The target is large ribosomal subunit protein bL21 from bacteria.

Target sequence: MYAIIETGGKQIKVTEGQEIYVEKIAAEANDSVTFDKVLFVGGDDVKVGAPYVDGASVTAKVEKQGRQKKITVIKFKPKKNYHRKQGHRQPYTKLVVEKINA

Starting antibody Fv, with each chain numbered sequentially: VH: QVQLVQSGAEVKKPGASVKVSCKASGYTFGYSLIHWVRQAPGQGLEWMGYIVPLPDYTNYHQNFKDRVTMTRDTSISTAYMELSRLRSDDTAVYYCARGLDKRQFMFIMDPWGQGTTVTVSS VL: DIVMSQSPSSLSASVGDRVTITCKSSQSLFRSSKGINLLAWYQQKPGKSPKLLIYWASTLQSGVPDRFSGSGSGTDFTLTISSLQPEDFATYYCQQALKGITFGQGTKLEIK

Backbone model:
């Protein structure tokens, strides 16, 4: 059994026991987090949300808070033939999926 | 009324690919899944897999997993099934069908498209 | 895959007859968490797409005549037509949905 959840404006496929990385959520390590925006539940049975599956949720345990590796953002200014680089580290929350309640 | 309208008949040579379209109307395309089922001449029904248009998820039968690709375009409410490396025994009518939601059970198929005849011959 | 075996492969019958078609699965189709059997029946006329008749083994789809009925549980299922009509001459398929999807090989019902 797996689910597709919506969090931080993104869709993430999850299974029980899976480690996942999501947009930062205000929580401490070992806190439990519940996702109630479930778009789809799959496996032997399926539930398709309209847009969310009523009564479905995913619980997960917070492993840590962190930041992604540095990325480079390049900006172009066509009239000046200009290249600019900008570093960015996106905050994230690492979770372990505990249970899919469908 | 809910309708599934499929693309027209195709004739292909062995080794080619075919892409069949299935345009849905009369319901919200993203709120159900689309099955693909084929039927060889004089034979029974063979399930190939399904696609969930939102969030764009597929599940293929093992017999087709390495040759089939199911996609969709939500802006035109259309599902697609592409079968590659065609063989003569892929000659069949190919159906799309909507998964009917009956209390968490979407593997019941209603309605079906009209079918698309694909003929693979040398 | 779960194997679905229909019996008979074909039969001839007259208008007004009672007809029984059986479907056997290689494993139980009963889903205890839902309390239902994950089996459906379809009708297919020549040159047409299949039409849903029955789901959950015994529940009649909306718009299907009540001369059609489904029964059975576990591995053994039956489609019954209580009084055959001219429009019932077709091929009938059972379908399991417990693990993936598998159809029976079909039962062709012909006019006698």
């Amino acid at each position: 059994m797996y689910a597709i959840i919506e969090t931080g404006g993104k869709q993430i496929k999850v299974t029980e026991g899976q480690e996942i990385y999501v947009e930062k959520i205000a929580a401490e390590a070992n806190d439990s987090v519940t996702f109630d925006k479930v778009l789809f539940v799959g496996g032997d049975d399926v539930k398709v949300g309209a847009p969310y599956v009523d009564g479905a949720s995913v619980t997960a345990k917070v492993e840590k808070q962190g930041r992604q590796k540095k990325i480079t953002v390049i900006k172009f200014k066509p009239k000046k033939n200009y290249h600019r680089k900008q570093g960015h580290r996106q905050p994230y929350t690492k979770l372990v999926v505990e249970k899919i309640n469908a | 009324q809910v309708q599934l309208v499929q693309s027209g008949a195709e004739v292909k040579k062995p080794g080619a690919s075919v892409k069949v379209s299935c345009k849905a109307s009369g319901y919200t395309f993203g709120y159900s899944l689309i099955h693909w089922v084929r039927q060889a001449p004089g034979q029974g029904l063979e399930w190939m897999g399904y696609i969930v248009p939102l969030p764009d998820y597929t599940n293929y039968h093992q017999n087709f997993k390495d040759r089939v690709t199911m996609t969709r375009d939500t802006s035109i409410s259309t599902a697609y099934m592409e079968l590659s490396r065609l063989r003569s025994d892929d000659t069949a009518v190919y159906y799309c069908a909507r998964g009917l939601d009956k209390r968490q059970f979407m593997f019941i198929m209603d309605p079906w498209g009209q079918g698309t005849t694909v003929t693979v011959s040398s | 895959d779960i194997v679905m075996s229909q019996s008979p492969s074909s039969l001839s019958a007259s208008v007004g007859d009672r007809v029984t078609i059986t479907c056997k699965s290689s494993q139980s189709l009963f889903r205890s968490s839902k309390g239902i059997n994950l089996l459906a029946w379809y009708q297919q006329k020549p040159g047409k797409s299949p039409k849903l008749l029955i789901y959950w083994a015994s529940t009649l789809q909306s718009g299907v005549p009540d001369r059609f009925s489904g029964s059975g549980s576990g591995t053994d299922f039956t489609l019954t037509i209580s009084s055959l009509q001219p429009e019932d001459f077709a091929t009938y398929y059972c379908q399991q949905a417990l693990k993936g999807i598998t159809f029976g090989q079909g039962t062709k019902l012909e006019i006698k």

All structures and mutation effects described here come from computational prediction, and none has been measured.

## Variant 1: heavy-chain P55F

Heavy-chain P55, in CDR-H2, rests against I4, L39 and F40, a hydrophobic patch on the target's strands. Against this target, P55F makes for a worse predicted binder than the starting design. The variant cannot be placed reliably on the target, so its contacts are unknown. Phenylalanine suits the patch chemically but is probably too bulky, and the starting design remains the current lead.

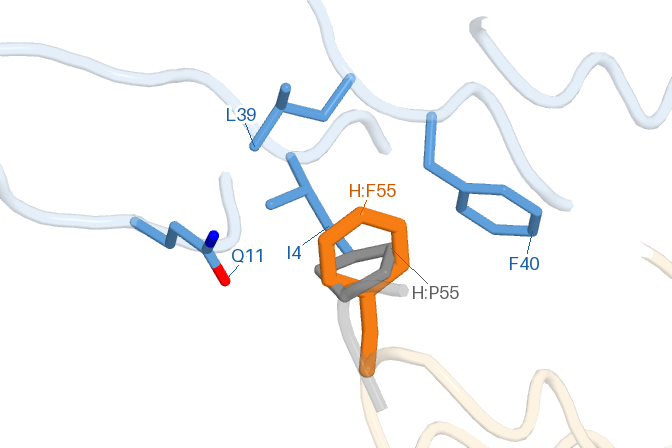
Heavy-chain P55F, with the old side chain in gray, the new one in orange, and target I4, Q11, L39 and F40 in blue. Dashes in these pictures mark polar contacts in a single prediction; the description keeps to bonds found in a majority of the models.

## Variant 2: heavy-chain S32G+F105L

Heavy-chain S32 in CDR-H1 grazes target V48, and heavy-chain F105 in CDR-H3 grazes target V46. The prediction for S32G+F105L is that it greatly reduces binding. No dependable bound structure emerges. Glycine may loosen its loop, or the phenylalanine ring may help shape CDR-H3, but the two effects cannot be separated.

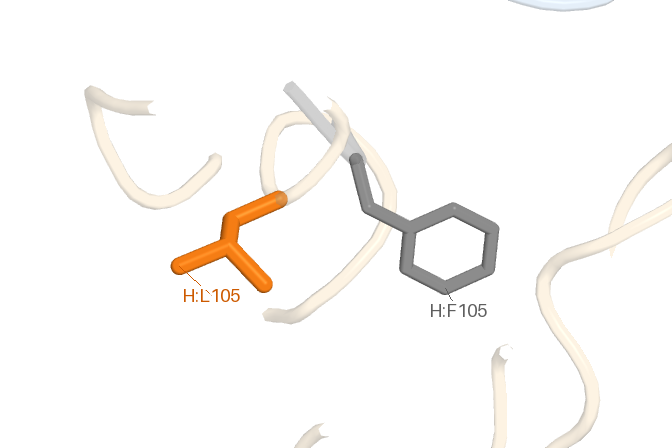
Heavy-chain F105L, with no target residue near enough to be drawn.

## Variant 3: heavy-chain Y50R+Y57N

In CDR-H2, heavy-chain Y50 lightly contacts target Y2, F40 and V46. Heavy-chain Y57 hydrogen-bonds to target Y2 and lies against Y2, I4, K13 and F40. Were the binder to take on Y50R+Y57N, the expected result would be a large loss of binding. The variant's position on the target is uncertain. Arginine may bring an unpaired charge to a largely nonpolar surface, while asparagine may give up useful packing.

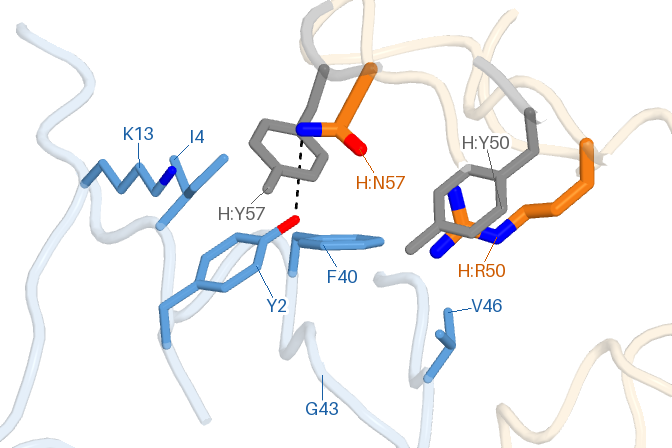
Heavy-chain Y50R+Y57N with target Y2, I4, K13, F40, G43 and V46.

## Variant 4: heavy-chain V52L

Heavy-chain V52 in CDR-H2 sits against target F40 and V48. Introduced into the current lead, V52L produces a large loss in predicted binding. No trustworthy complex is obtained. Since leucine keeps the nonpolar chemistry while adding a carbon and moving the branch point, the likely cause is a poor fit in a tight space.

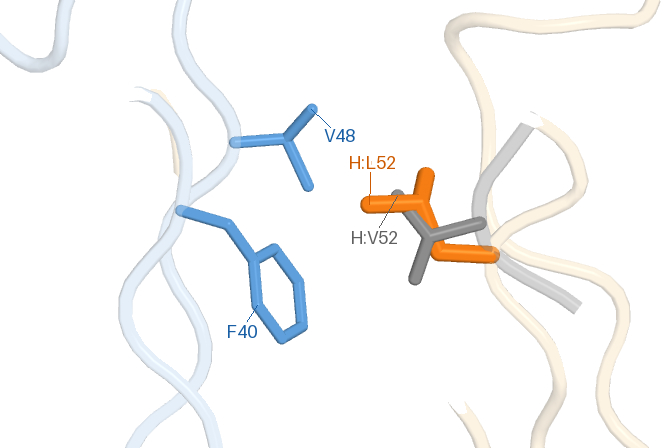
Heavy-chain V52L beside target F40 and V48.

## Variant 5: heavy-chain Y57W

This mutation enlarges the heavy-chain tyrosine that hydrogen-bonds to target Y2 and also meets I4, K13 and F40. Y57W makes for a far worse binder in the prediction. Its binding geometry is unresolved, but the larger indole ring may be hard to accommodate against the target's strands.

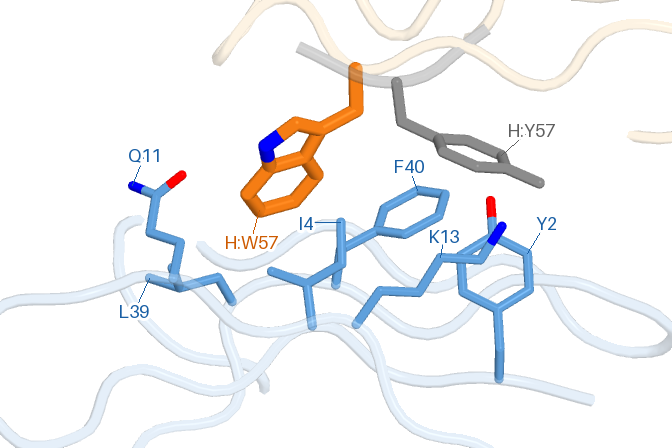
Heavy-chain Y57W with target Y2, I4, Q11, K13, L39 and F40.

## Variant 6: heavy-chain Y31D

Heavy-chain Y31 in CDR-H1 leans on A50 in a target loop. The computed verdict on Y31D is that it reduces binding. There is no reliable structure to inspect, although a short, charged aspartate is plausibly a poor substitute for a ring covering a nonpolar residue.

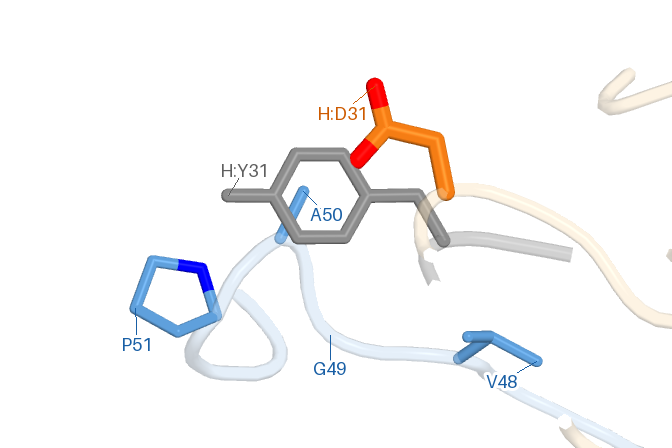
Heavy-chain Y31D beside target V48, G49, A50 and P51.

## Variant 7: heavy-chain P53N+F105Y

Heavy-chain P53 in CDR-H2 has no consistent contact with the target, and heavy-chain F105 only brushes target V46. Were the binder to adopt P53N+F105Y, the predicted result would be a loss of binding. The bound arrangement is uncertain, and the original contacts do not explain the loss. Proline may be holding CDR-H2 in shape, or the added hydroxyl may be unwelcome.

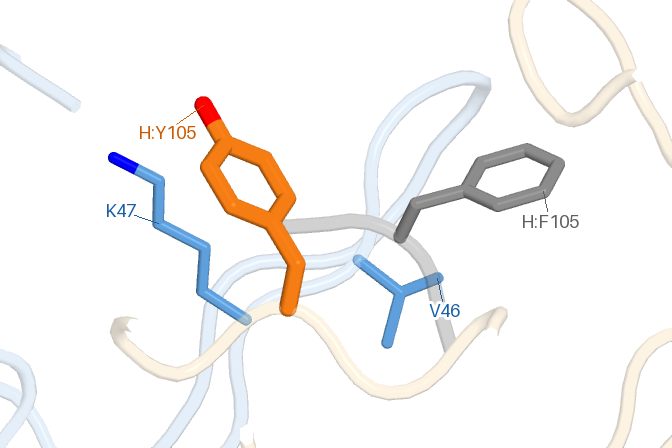
Heavy-chain F105Y near target V46 and K47.

## Variant 8: heavy-chain L54M+P55V

In CDR-H2, heavy-chain L54 skims target V48, while heavy-chain P55 covers target I4, L39 and F40. Introduced into the current lead, still the starting design, L54M+P55V produces a gain in predicted binding.

The methionine lies against target L39, G49 and P51, and the valine against target I4, Q11 and L39. Replacing proline may let the loop settle so that its neighbor reaches more of the target, but neither mutation is tested alone. Both are carried forward in the current lead.

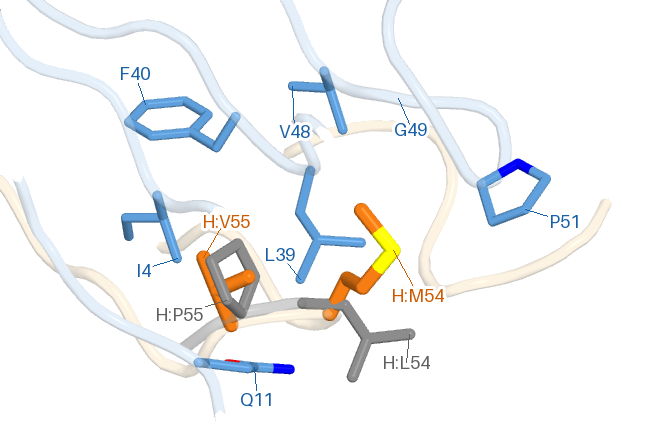
Heavy-chain L54M+P55V with target I4, Q11, L39, F40, V48, G49 and P51.

## Variant 9: heavy-chain V52A+M54I

Heavy-chain V52 contacts target F40 and V48, and heavy-chain M54 contacts target L39, G49 and P51. Against the target, V52A+M54I makes for a worse predicted binder than the current lead. Alanine keeps target F40 but loses V48, and isoleucine makes only glancing contact with target Q11, L39, V48, G49 and P51. Packing thins at both positions, so either mutation could be responsible.

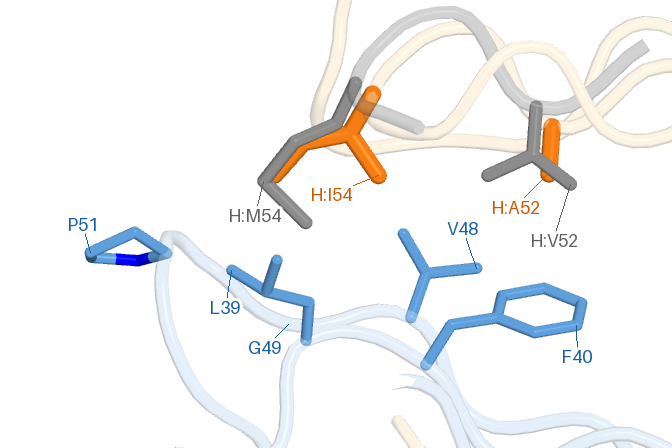
Heavy-chain V52A+M54I with target L39, F40, V48, G49 and P51.

## Variant 10: heavy-chain Y50V + light-chain K34G

Heavy-chain Y50 just reaches target Y2, F40 and V46, while light-chain K34 in CDR-L1 holds a positive charge near target K47. For Y50V+K34G, the prediction is sharply reduced binding. No well-defined complex results. Removing a repulsion ought to help, so any such benefit appears to be outweighed. The tyrosine may support the binding loops, or glycine may destabilize CDR-L1.

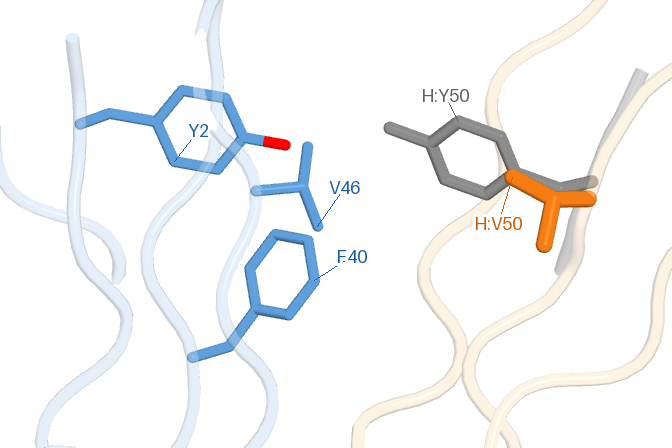
Heavy-chain Y50V near target Y2, F40 and V46.

## Variant 11: heavy-chain Y31D

In the current lead, which carries heavy-chain L54M+P55V, heavy-chain Y31 covers both A50 and P51 of the target. Were this binder to take on Y31D, the expected result would be a loss of binding.

Aspartate only grazes target V48 and A50. Elsewhere, heavy-chain Y57 gains a hydrogen bond to target K13 and heavy-chain M106 gains contact with target V46, apparently without compensating. The loss in both backgrounds suggests that the ring's packing against the target loop matters.

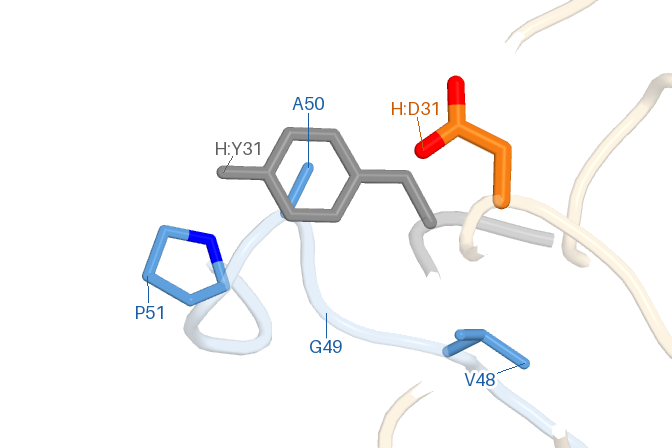
Heavy-chain Y31D with target V48, G49, A50 and P51.

## Variant 12: heavy-chain S32Y

Heavy-chain S32 makes only marginal contact with target V48. Introduced into the current lead, S32Y produces a large loss in computed binding. The variant finds no convincing placement, perhaps because there is no room for a ring. A lightly contacting residue does not necessarily have free space around it.

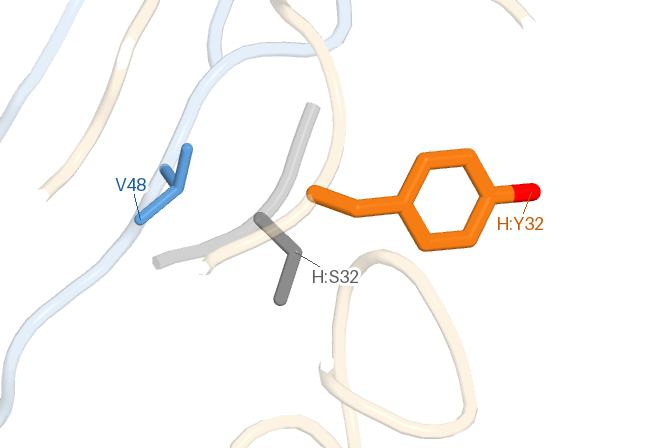
Heavy-chain S32Y beside target V48.

## Variant 13: heavy-chain Y57I

In the current lead, heavy-chain Y57 hydrogen-bonds to target Y2 and rests against Y2, I4 and F40. Against the target, Y57I makes for a better predicted binder.

Isoleucine retains only the contact with target F40, and heavy-chain V55 loses touch with target Q11. The contacts therefore do not explain the gain, although a smaller side chain may let the surfaces meet with less strain. Y57I joins L54M+P55V in the current lead.

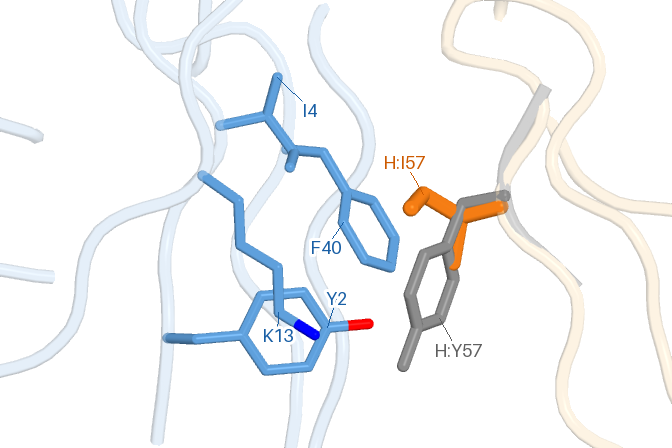
Heavy-chain Y57I with target Y2, I4, K13 and F40.

## Variant 14: heavy-chain M54Y+I57W

Heavy-chain M54 lies along target L39, G49 and P51, and heavy-chain I57 touches target F40. The prediction for M54Y+I57W is that it greatly reduces binding.

Tyrosine contacts target L39 and P51 and hydrogen-bonds to the P51 backbone. Tryptophan hydrogen-bonds to target Y2 and spreads over Y2, I4, K13 and F40, while heavy-chain Y31 trades target P51 for G49. These plentiful contacts do not account for the loss. Crowding is plausible, given the earlier result for heavy-chain Y57W, but the tyrosine may also contribute.

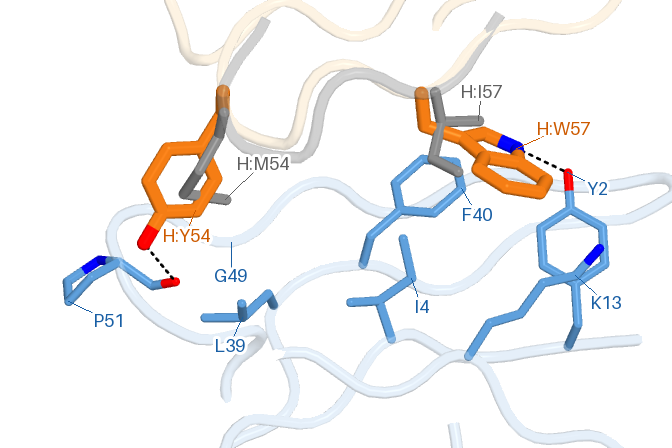
Heavy-chain M54Y+I57W with target Y2, I4, K13, L39, F40, G49 and P51.

## Variant 15: heavy-chain M54L+I57E

The current lead still has heavy-chain M54 against target L39, G49 and P51, and heavy-chain I57 against target F40. Were it to take on M54L+I57E, the predicted result would be an improvement in binding.

Leucine keeps methionine's partners, so those contacts do not require methionine. Glutamate forms a salt bridge with target K13, hydrogen-bonds to target Y2, and lies against Y2, I4 and F40. Heavy-chain V55 also regains target Q11. Charge pairing from a slender side chain is a reasonable explanation, though its effect is not isolated from that of M54L. Both mutations are kept.

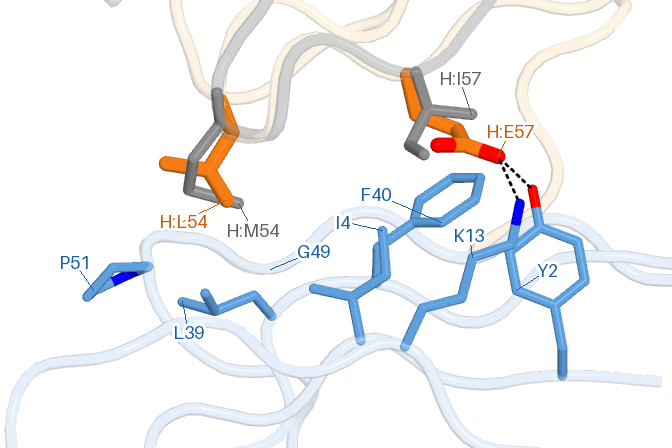
Heavy-chain M54L+I57E with target Y2, I4, K13, L39, F40, G49 and P51.

## What the target favors

Variant 15 is the best design of the series, with a confidently modelled interface and far better predicted binding than the start. Because heavy-chain position 54 returns to leucine, its net change is heavy-chain P55V+Y57E.

Sequence of this design: VH: QVQLVQSGAEVKKPGASVKVSCKASGYTFGYSLIHWVRQAPGQGLEWMGYIVPLVDETNYHQNFKDRVTMTRDTSISTAYMELSRLRSDDTAVYYCARGLDKRQFMFIMDPWGQGTTVTVSS VL: DIVMSQSPSSLSASVGDRVTITCKSSQSLFRSSKGINLLAWYQQKPGKSPKLLIYWASTLQSGVPDRFSGSGSGTDFTLTISSLQPEDFATYYCQQALKGITFGQGTKLEIK

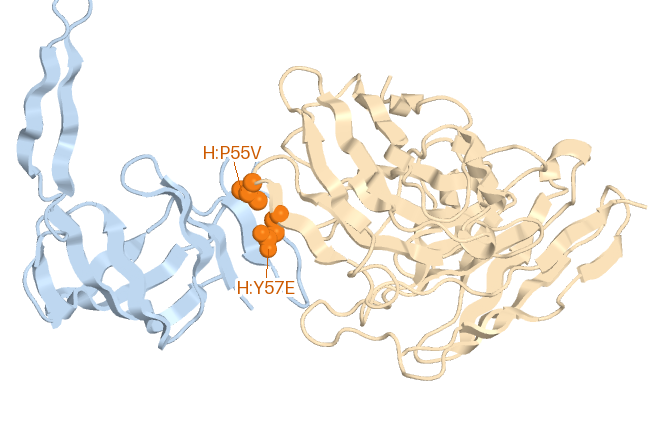
The whole final complex, with the target in pale blue, the binder in pale orange, and side chains that differ from the start as orange spheres.

The predictions favor a CDR-H2 that covers the target's I4, L39 and F40 patch and the adjoining loop with modestly sized nonpolar side chains. On the heavy chain, this means valine at 52, leucine or methionine at 54, and valine at 55. At heavy-chain 57, isoleucine outperforms tyrosine, and the best design uses glutamate to engage target Y2 and K13.

Along the target loop, the predictions favor tyrosine at heavy-chain 31, over target A50 and P51. The best design also sets heavy-chain L33 and M106 against target V48, heavy-chain F107 against target V46 and heavy-chain Q104 against target K47, while light-chain R31 forms a salt bridge with target D45. These supporting positions are never varied, so their preferences are untested.

The predictions disfavor added bulk at heavy-chain 32, 52, 55 and 57, as in S32Y, V52L, P55F and Y57W, as well as aspartate at heavy-chain 31. Every variant that replaces heavy-chain Y50, P53 or F105 also fares worse, although always with a second mutation present, so retaining them is the cautious choice. Overall, the predictions appear to reward a close fit and well-matched chemistry more than a larger side chain with more contacts.